Mutating a nanobody against a VbhA antitoxin domain protein

The target was an antitoxin VbhA domain-containing protein from Actinomycetes.

Target sequence: MTDPMTTRFDIEQRWPELFDGLTETQRWSVAQSLAAAWHEGWEPNRADVANLTEYAGGRIDHAEYIRRSDASSKGTRGSAR

Starting nanobody, numbered sequentially rather than by an antibody scheme: QVQLQESGGGLVQPGGSLRLSCAASGFTFRRYWMSWVRQAPGEGREWVSDIFIDPDFTFYADSVKGRFTIARDNVKNTLYLLMDSLKSDDTAVYYCARHSAFHIFSDRGYGHWGQGTQVTVSS

Co-folded model of the target and the binder:
Amino acid sequence: MTDPMTTRFDIEQRWPELFDGLTETQRWSVAQSLAAAWHEGWEPNRADVANLTEYAGGRIDHAEYIRRSDASSKGTRGSAR
Amino acid sequence: QVQLQESGGGLVQPGGSLRLSCAASGFTFRRYWMSWVRQAPGEGREWVSDIFIDPDFTFYADSVKGRFTIARDNVKNTLYLLMDSLKSDDTAVYYCARHSAFHIFSDRGYGHWGQGTQVTVSS
Repeated sequence: MTDPMTTRFDIEQRWPELFDGLTETQRWSVAQSLAAAWHEGWEPNRADVANLTEYAGGRIDHAEYIRRSDASSKGTRGSAR
Repeated sequence: QVQLQESGGGLVQPGGSLRLSCAASGFTFRRYWMSWVRQAPGEGREWVSDIFIDPDFTFYADSVKGRFTIARDNVKNTLYLLMDSLKSDDTAVYYCARHSAFHIFSDRGYGHWGQGTQVTVSS
């Protein structure tokens, strides 16, 4: 396993309940994707993390995930907590 | 420079099989989730499949589930789409896409695209 430098990025501890129901490998994959976003300038927030964990857990489909991601990044940025 | 180059398309009869490949360079392939997207003539782009950093963590559109398999080789930096039981409705240009983690949480879901490879299923 070749992890990026994510030493100070502990997203699972910020909102641990959002990761409930994911397997260990799913949690790792989600956390690594979020770490990559963080390194590219994404500001962590609960709504974005929930959107990804719900898609990863199969609770929403791809179309809904994209719809929520688009809504979060438009004029509702920061207010879609 | 991020580069994605698809190959493996062609003309095939209904019920046939193809394997598409996408050669990736210019970024750390193993750290990014990847997608296949297709576009039929005169239509918008349609999502086909996602594969996360963990190669066993995959998702499929309902229209291809059970017939297509997405896979990745993190040693060769190559993404694959194994297509079985092809139908005329599968005719499209197929694109390999890298999800930009930044774009997941901004305006678009996909950061970089390849040039596409044509798949034609002709009866």

All structures and binding outcomes described here were predicted by computer, and none was measured.

Trial 1 changed the binder's aspartate 50 to tyrosine and phenylalanine 57 to leucine in CDR2, and phenylalanine 105 to asparagine in CDR3. Predicted affinity was lower, and the starting design remained the running best. Asp50 had hydrogen-bonded to target Tyr55, Phe57 had rested against target Gln26, Ser29 and Ala56, and Phe105 had lacked a steady partner. The variant could not be placed reliably on the target, so its contacts were unknown. The CDR2 mutations were the likelier causes because they altered contacting residues, but neither was isolated.

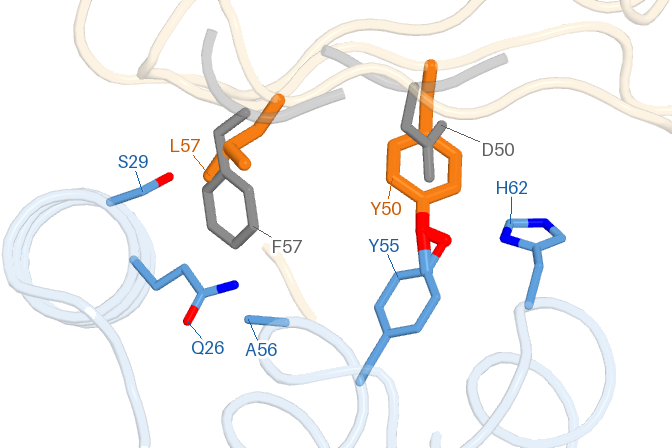
Aspartate 50 to tyrosine and phenylalanine 57 to leucine, with old side chains gray, new ones orange, and target Gln26, Ser29, Tyr55, Ala56 and His62 blue. Only one of the repeated predictions is pictured each time, with dashes for its possible hydrogen bonds; the text follows the consensus of the predictions, so the two can differ.

Trial 2 mutated phenylalanine 52 to valine in CDR2, which was predicted to be harmless but brought no gain and was not kept. The phenylalanine ring had lain against target Tyr55. With the smaller valine, the binder shifted and position 52 met target Ser29 instead. The new arrangement may have made up for the lost aromatic contact.

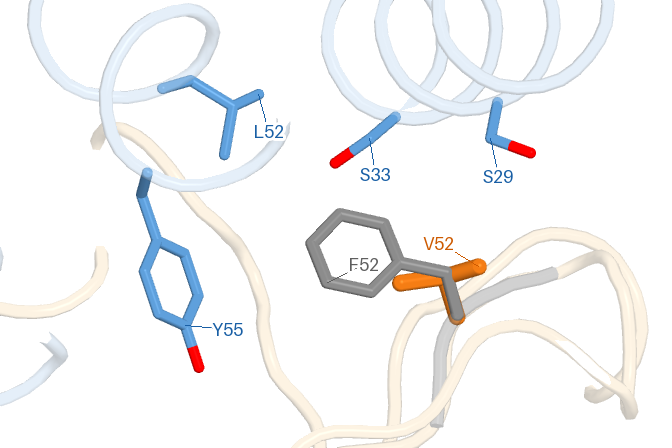
Phenylalanine 52 to valine, with target Ser29, Ser33, Leu52 and Tyr55.

In trial 3, isoleucine 53 to proline in CDR2 was predicted to be helpful. Ile53 had sat against target Trp28 and Gln32. Pro53 kept those partners and added target Ser29, and as the binder repositioned, its neighboring Asp54 gained a backbone hydrogen bond to that same serine. Proline restricts the backbone while offering a compact nonpolar ring, so it may have held the loop in a shape that suited this target helix. The Pro53 design became the running best.

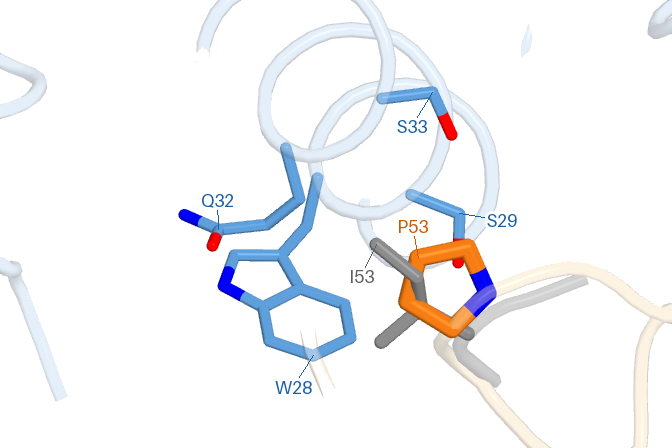
Isoleucine 53 to proline, with target Trp28, Ser29, Gln32 and Ser33.

Trial 4 changed isoleucine 104 to glycine in CDR3 and left predicted affinity about the same. Ile104 had made no consistent contact, and the glycine only grazed target Ile66 and Ser69. A hydrophobic side chain contributes mainly when it is buried, and this one apparently had little to lose. The mutation was not carried forward.

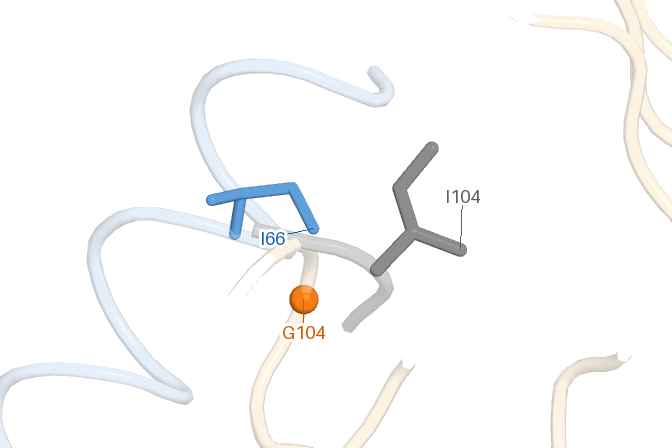
Isoleucine 104 to glycine, with target Ile66.

Trial 5 combined phenylalanine 102 to glycine, aspartate 107 to glutamate and glycine 111 to serine, all in CDR3. The set was predicted to be harmless, without displacing the running best. Phe102 had leaned on target Trp42 and Asp48 and made a backbone hydrogen bond to target Tyr65, whereas Gly102 only brushed target Ala37, Trp42 and Asp48. The salt bridge from Asp107 to target Arg81 disappeared although glutamate kept the charge, and position 111 had no steady partner before or after. The binder moved and its Arg108 came against target Ile66, so the lost contacts were perhaps offset, or perhaps worth little.

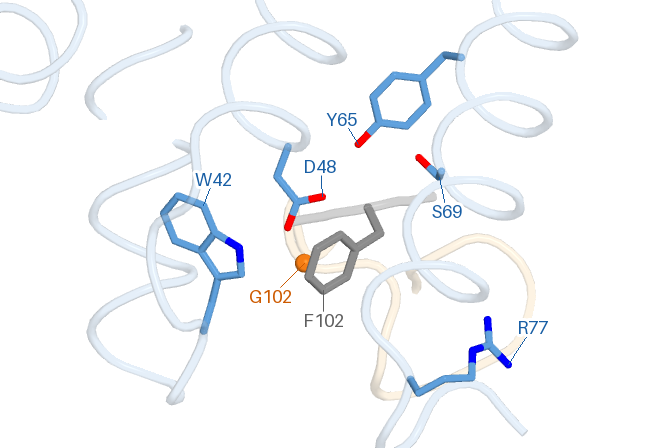
Phenylalanine 102 to glycine, with target Trp42, Asp48, Tyr65, Ser69 and Arg77.

Trial 6 changed alanine 101 to glycine, phenylalanine 102 to glycine and arginine 108 to proline in CDR3, with neither a predicted gain nor a loss. Ala101 and Phe102 had each contacted target Trp42 and formed a backbone hydrogen bond with target Tyr65, while Arg108 had hydrogen-bonded to target Ser73. Afterward the glycines only skimmed the target around Glu40, and Pro108 lightly met target Asp70. In the altered pose, binder Phe105 settled against target Tyr65, suggesting that this loop could trade one set of contacts for another. The running best was unchanged.

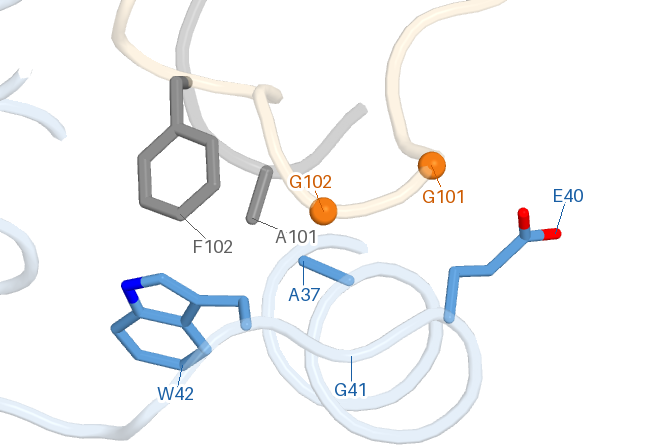
Alanine 101 to glycine and phenylalanine 102 to glycine, with the old binder overlaid on the new pose beside target Ala37, Glu40, Gly41 and Trp42.

Trial 7, arginine 108 to alanine, was predicted to be harmless, with no advantage to carry forward. The arginine had lain against target Ser73 and hydrogen-bonded to it, while the short alanine made only glancing contact with target Asp70. A hydrogen bond from a long, flexible side chain often adds little, because water competes for it and fixing the chain costs entropy. That may have applied here.

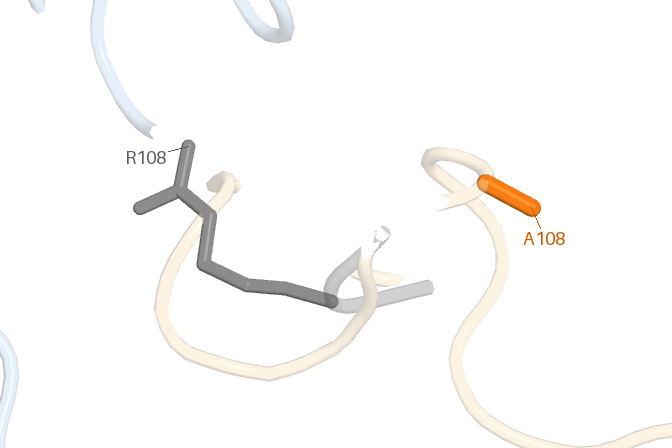
Arginine 108 to alanine, with the old binder overlaid on the new pose and no target residue near enough to draw.

Trial 8 mutated aspartate 50 to leucine and produced a large predicted loss, so the running best stood. Asp50 had hydrogen-bonded to target Tyr55, and the leucine variant had no dependable pose. Leucine branches much as aspartate does, but its side chain cannot accept a hydrogen bond from a tyrosine hydroxyl. Since this mutation came alone, it pointed to a need for the carboxylate's polar chemistry.

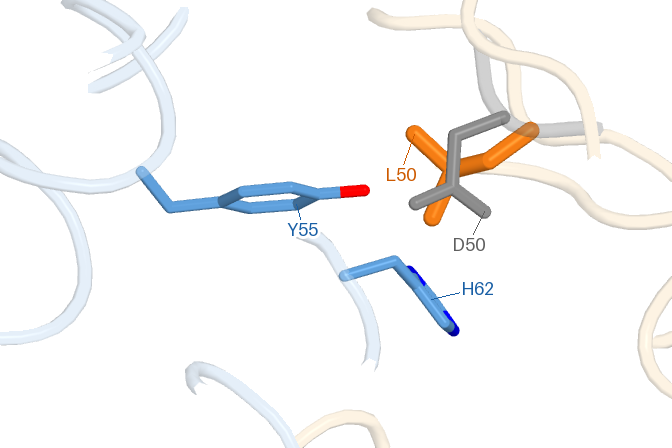
Aspartate 50 to leucine, with target Tyr55 and His62.

Trial 9 changed aspartate 54 to glutamate and phenylalanine 59 to leucine in CDR2, along with phenylalanine 102 to methionine. Predicted affinity was much lower, and the set was dropped. Glu54 stayed against target Trp28 but lost the backbone hydrogen bond to target Ser29. Leu59 kept target Tyr55 but no longer reached Ala56 beside it, and Met102 lay against target Ala37 and Trp42, giving up target Asp48 and Tyr65. As the binder shifted, its Phe52 left target Leu52 and its Ser100 gained a hydrogen bond to target Glu40. Because designs lacking Phe102 had been tolerated, disturbance of CDR2 was the more plausible cause, though no single mutation could be blamed.

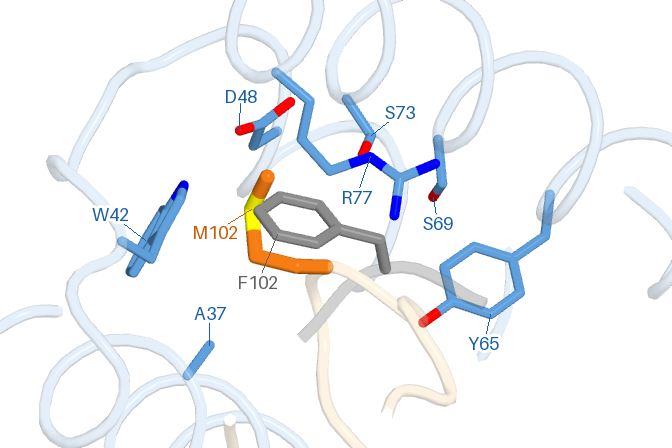
Phenylalanine 102 to methionine, with target residues including Ala37, Trp42, Asp48 and Tyr65.

Trial 10 combined arginine 31 to lysine in CDR1 with aspartate 50 to threonine and proline 53 to glutamate. Together they were predicted to be very harmful, and none was kept. Arg31 had made only faint contacts, including with target Gln32, Ser33 and Ala36. Asp50 had held the hydrogen bond to target Tyr55, and Pro53 had fitted against target Trp28, Ser29 and Gln32. No trustworthy pose emerged for the variant. Losing either the carboxylate or the proline ring could have contributed, and this trial could not separate the effects.

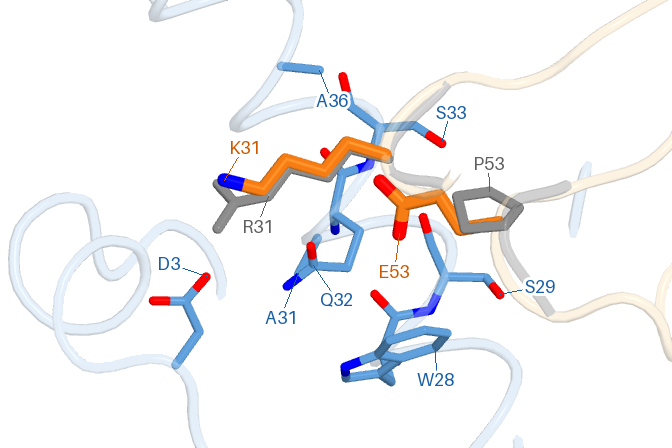
Proline 53 to glutamate and arginine 31 to lysine, with the variant overlaid on the earlier pose near target Trp28, Ser29, Gln32, Ser33 and Ala36.

Trial 11 changed phenylalanine 102 to glycine on its own. Predicted affinity held about level, and the running best stayed. The contacts with target Trp42 and Asp48 and the backbone hydrogen bond to target Tyr65 all vanished, and glycine found no steady replacement. In agreement with trials 5 and 6, a large aromatic residue that looked well engaged was dispensable in the prediction.

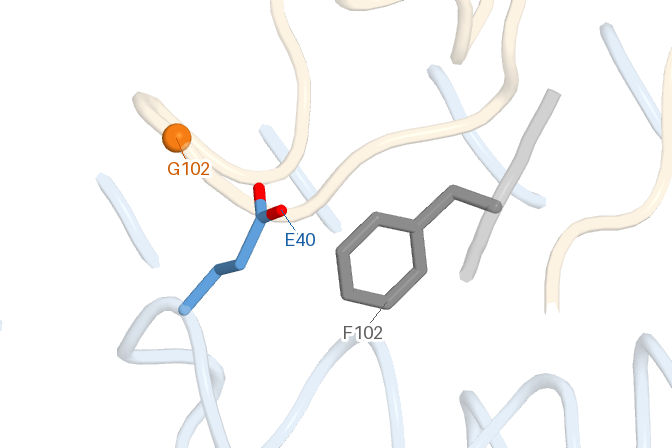
Phenylalanine 102 to glycine, with the old binder overlaid on the new pose beside target Glu40.

In trial 12, phenylalanine 52 to isoleucine gave a predicted loss and was set aside. In the running best, Phe52 had nestled against target Ser29, Leu52 and Tyr55, whereas Ile52 scarcely reached target Ala56. The binder moved, losing the hydrogen bonds from its Tyr32 to target Glu40 and its Asp54 to target Ser29, as well as the contact of its Trp33 with target Tyr65. New contacts from binder Arg31, Trp33 and Ala101 to target Trp28, Ala56 and Leu34, respectively, apparently did not compensate. Valine had been tolerated in trial 2, so a simple requirement for a ring did not fit. That trial preceded Pro53, and the difference may have reflected either the surrounding loop or the shape of the substitute.

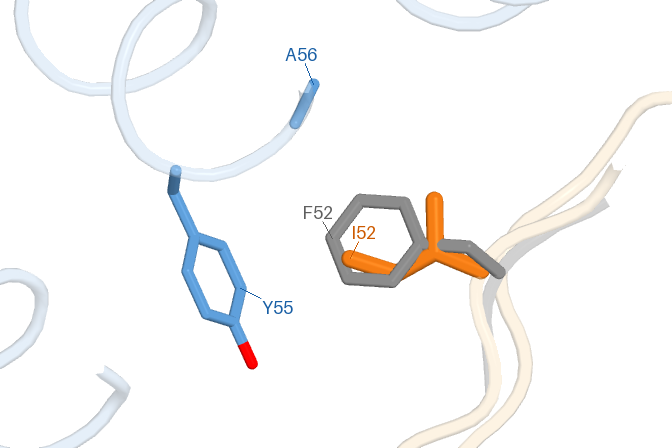
Phenylalanine 52 to isoleucine, with the old binder overlaid on the new pose beside target Tyr55 and Ala56.

Trial 13, aspartate 50 to isoleucine, was predicted to be strongly harmful and was not retained. The nonpolar side chain could not reproduce the hydrogen bond to target Tyr55, and the binder's placement again became uncertain. Tyrosine, leucine, threonine and isoleucine at position 50 had now all accompanied predicted losses. Only leucine and isoleucine were tested alone, but all were consistent with the aspartate acting as an anchor.

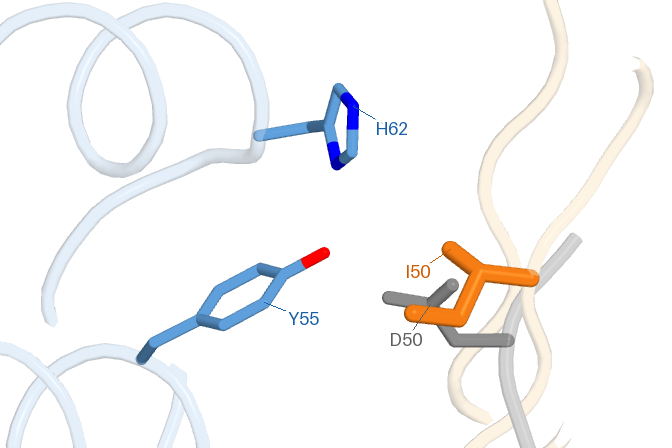
Aspartate 50 to isoleucine, with target Tyr55 and His62.

Trial 14 mutated arginine 108 to glycine, with essentially no change in predicted affinity or replacement of the running best. The interaction with target Ser73 was lost, the glycine had no regular partner, and the binder's position altered. As with alanine, the arginine side chain appeared to have contributed little.

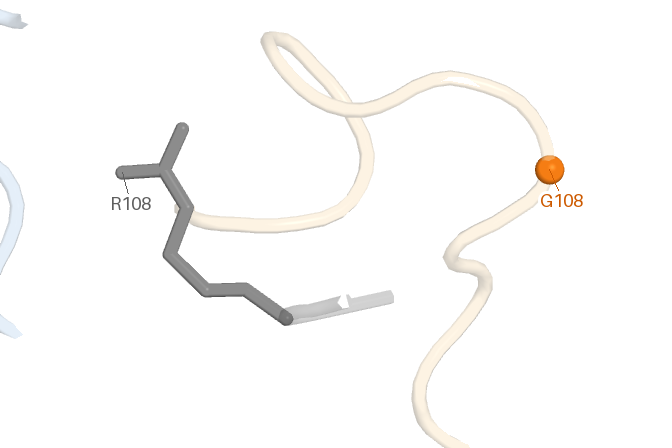
Arginine 108 to glycine, with the old binder overlaid on the new pose and no target residue within drawing distance.

Trial 15 reversed a charge by changing arginine 108 to glutamate. This was predicted to be harmless but no better, and it was not kept. Glu108 gave up target Ser73 and only brushed target Arg77, while binder Arg31 picked up a contact with target Met5. Similar outcomes with proline, alanine, glycine and glutamate suggested that neither size nor charge mattered much at position 108.

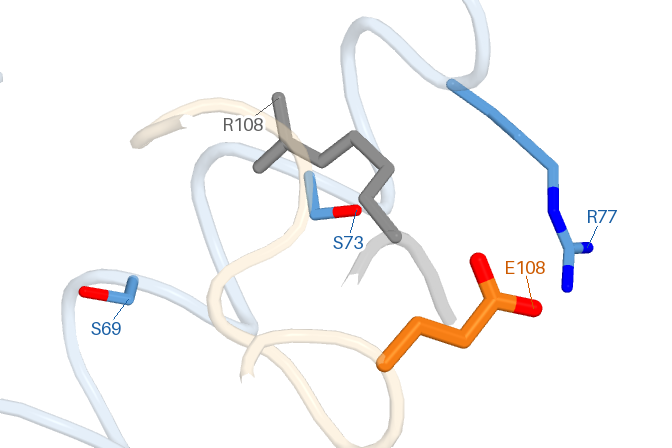
Arginine 108 to glutamate, with target Ser69, Ser73 and Arg77.

Trial 17 in this series is preceded by trial 16, which changed phenylalanine 52 to serine, alanine 101 to methionine and aspartate 107 to tryptophan. The result was a large predicted loss, leaving the running best in place. Phe52 had contacted target Ser29, Leu52 and Tyr55, Ala101 had met target Trp42 and Tyr65, and Asp107 had formed a salt bridge with target Arg81. The variant's pose was too uncertain to read. A small polar serine may have left nonpolar surface uncovered, or the bulkier CDR3 residues may have crowded the interface. The salt bridge alone was an unlikely explanation, since trial 5 had lost it without a predicted penalty.

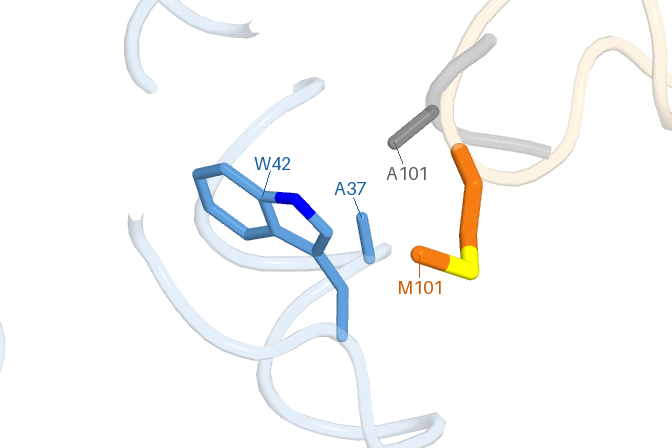
Alanine 101 to methionine, with target Ala37 and Trp42.

Trial 17 changed tryptophan 33 to isoleucine in CDR1, aspartate 54 to alanine in CDR2 and serine 100 to threonine in CDR3. Predicted affinity was much higher, and this design became the running best. Trp33 had lain against target Leu52, Tyr55 and Tyr65, whereas Ile33 met target Ser33. Ala54 gave up target Trp28 but kept the backbone hydrogen bond to target Ser29, and position 100 had no steady contact in either form. The binder resettled, with its Phe52 leaving target Ser29 and gaining target Ala56. Smaller side chains at 33 and 54 may have allowed a closer fit, but the contacts did not explain the size of the gain, and no mutation could be credited individually.

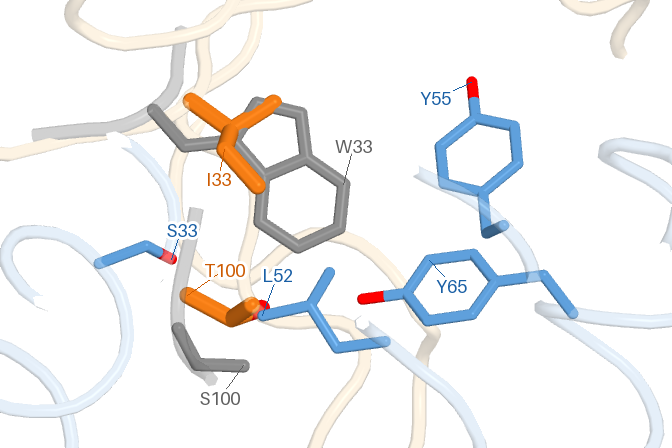
Tryptophan 33 to isoleucine and serine 100 to threonine, with target Ser33, Leu52, Tyr55 and Tyr65.

The best design overall came from trial 17 and carried Ile33, Ala54 and Thr100 together with Pro53 from trial 3. Its interface was modelled with confidence, and its predicted affinity was much higher than that of the start.

Final sequence: QVQLQESGGGLVQPGGSLRLSCAASGFTFRRYIMSWVRQAPGEGREWVSDIFPAPDFTFYADSVKGRFTIARDNVKNTLYLLMDSLKSDDTAVYYCARHTAFHIFSDRGYGHWGQGTQVTVSS

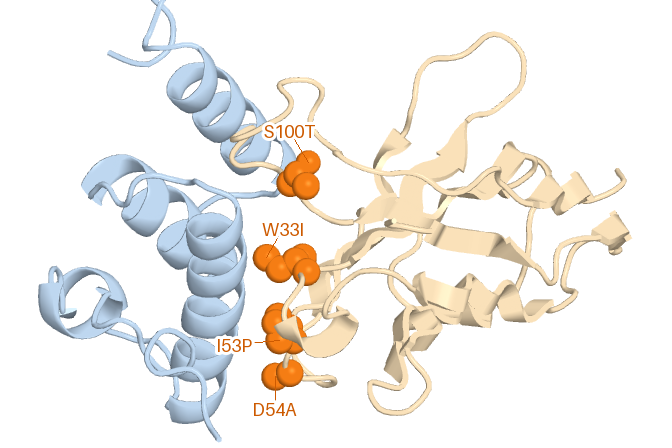
The whole final complex, with the target pale blue, the binder pale orange, and side chains that differ from the start as orange spheres.

The predictions favored a binder that fitted CDR2 closely against the target helices bearing Ser29 and Tyr55. The clearest preference was for aspartate at binder position 50, hydrogen-bonded to target Tyr55. Proline was favored at 53, against target Trp28, Ser29 and Gln32, with a backbone hydrogen bond from position 54 to target Ser29. Beside that proline, phenylalanine was preferred at 52, where it finally covered target Val30, Leu52, Tyr55 and Ala56. The binder's aromatic Phe57 and Phe59 extended this surface, though each was mutated only in combination. Isoleucine at 33, alanine at 54 and threonine at 100 were favored as a set.

Other final contacts were never tested alone. Target Glu40 received a hydrogen bond from binder Tyr32 and a salt bridge from binder Arg98, target Gln32 hydrogen-bonded to binder Arg31, and target His62 met the framework's Trp47. CDR3 spread over target Trp42, Tyr65 and Ser69. Its positions 102, 104 and 108 had needed no particular side chain, although that tolerance was seen before the final pose brought Ile104 against target Trp42. The predictions argued most strongly against nonpolar replacements for binder Asp50, and also against isoleucine at 52 next to Pro53 and combinations that disturbed the fit of CDR2.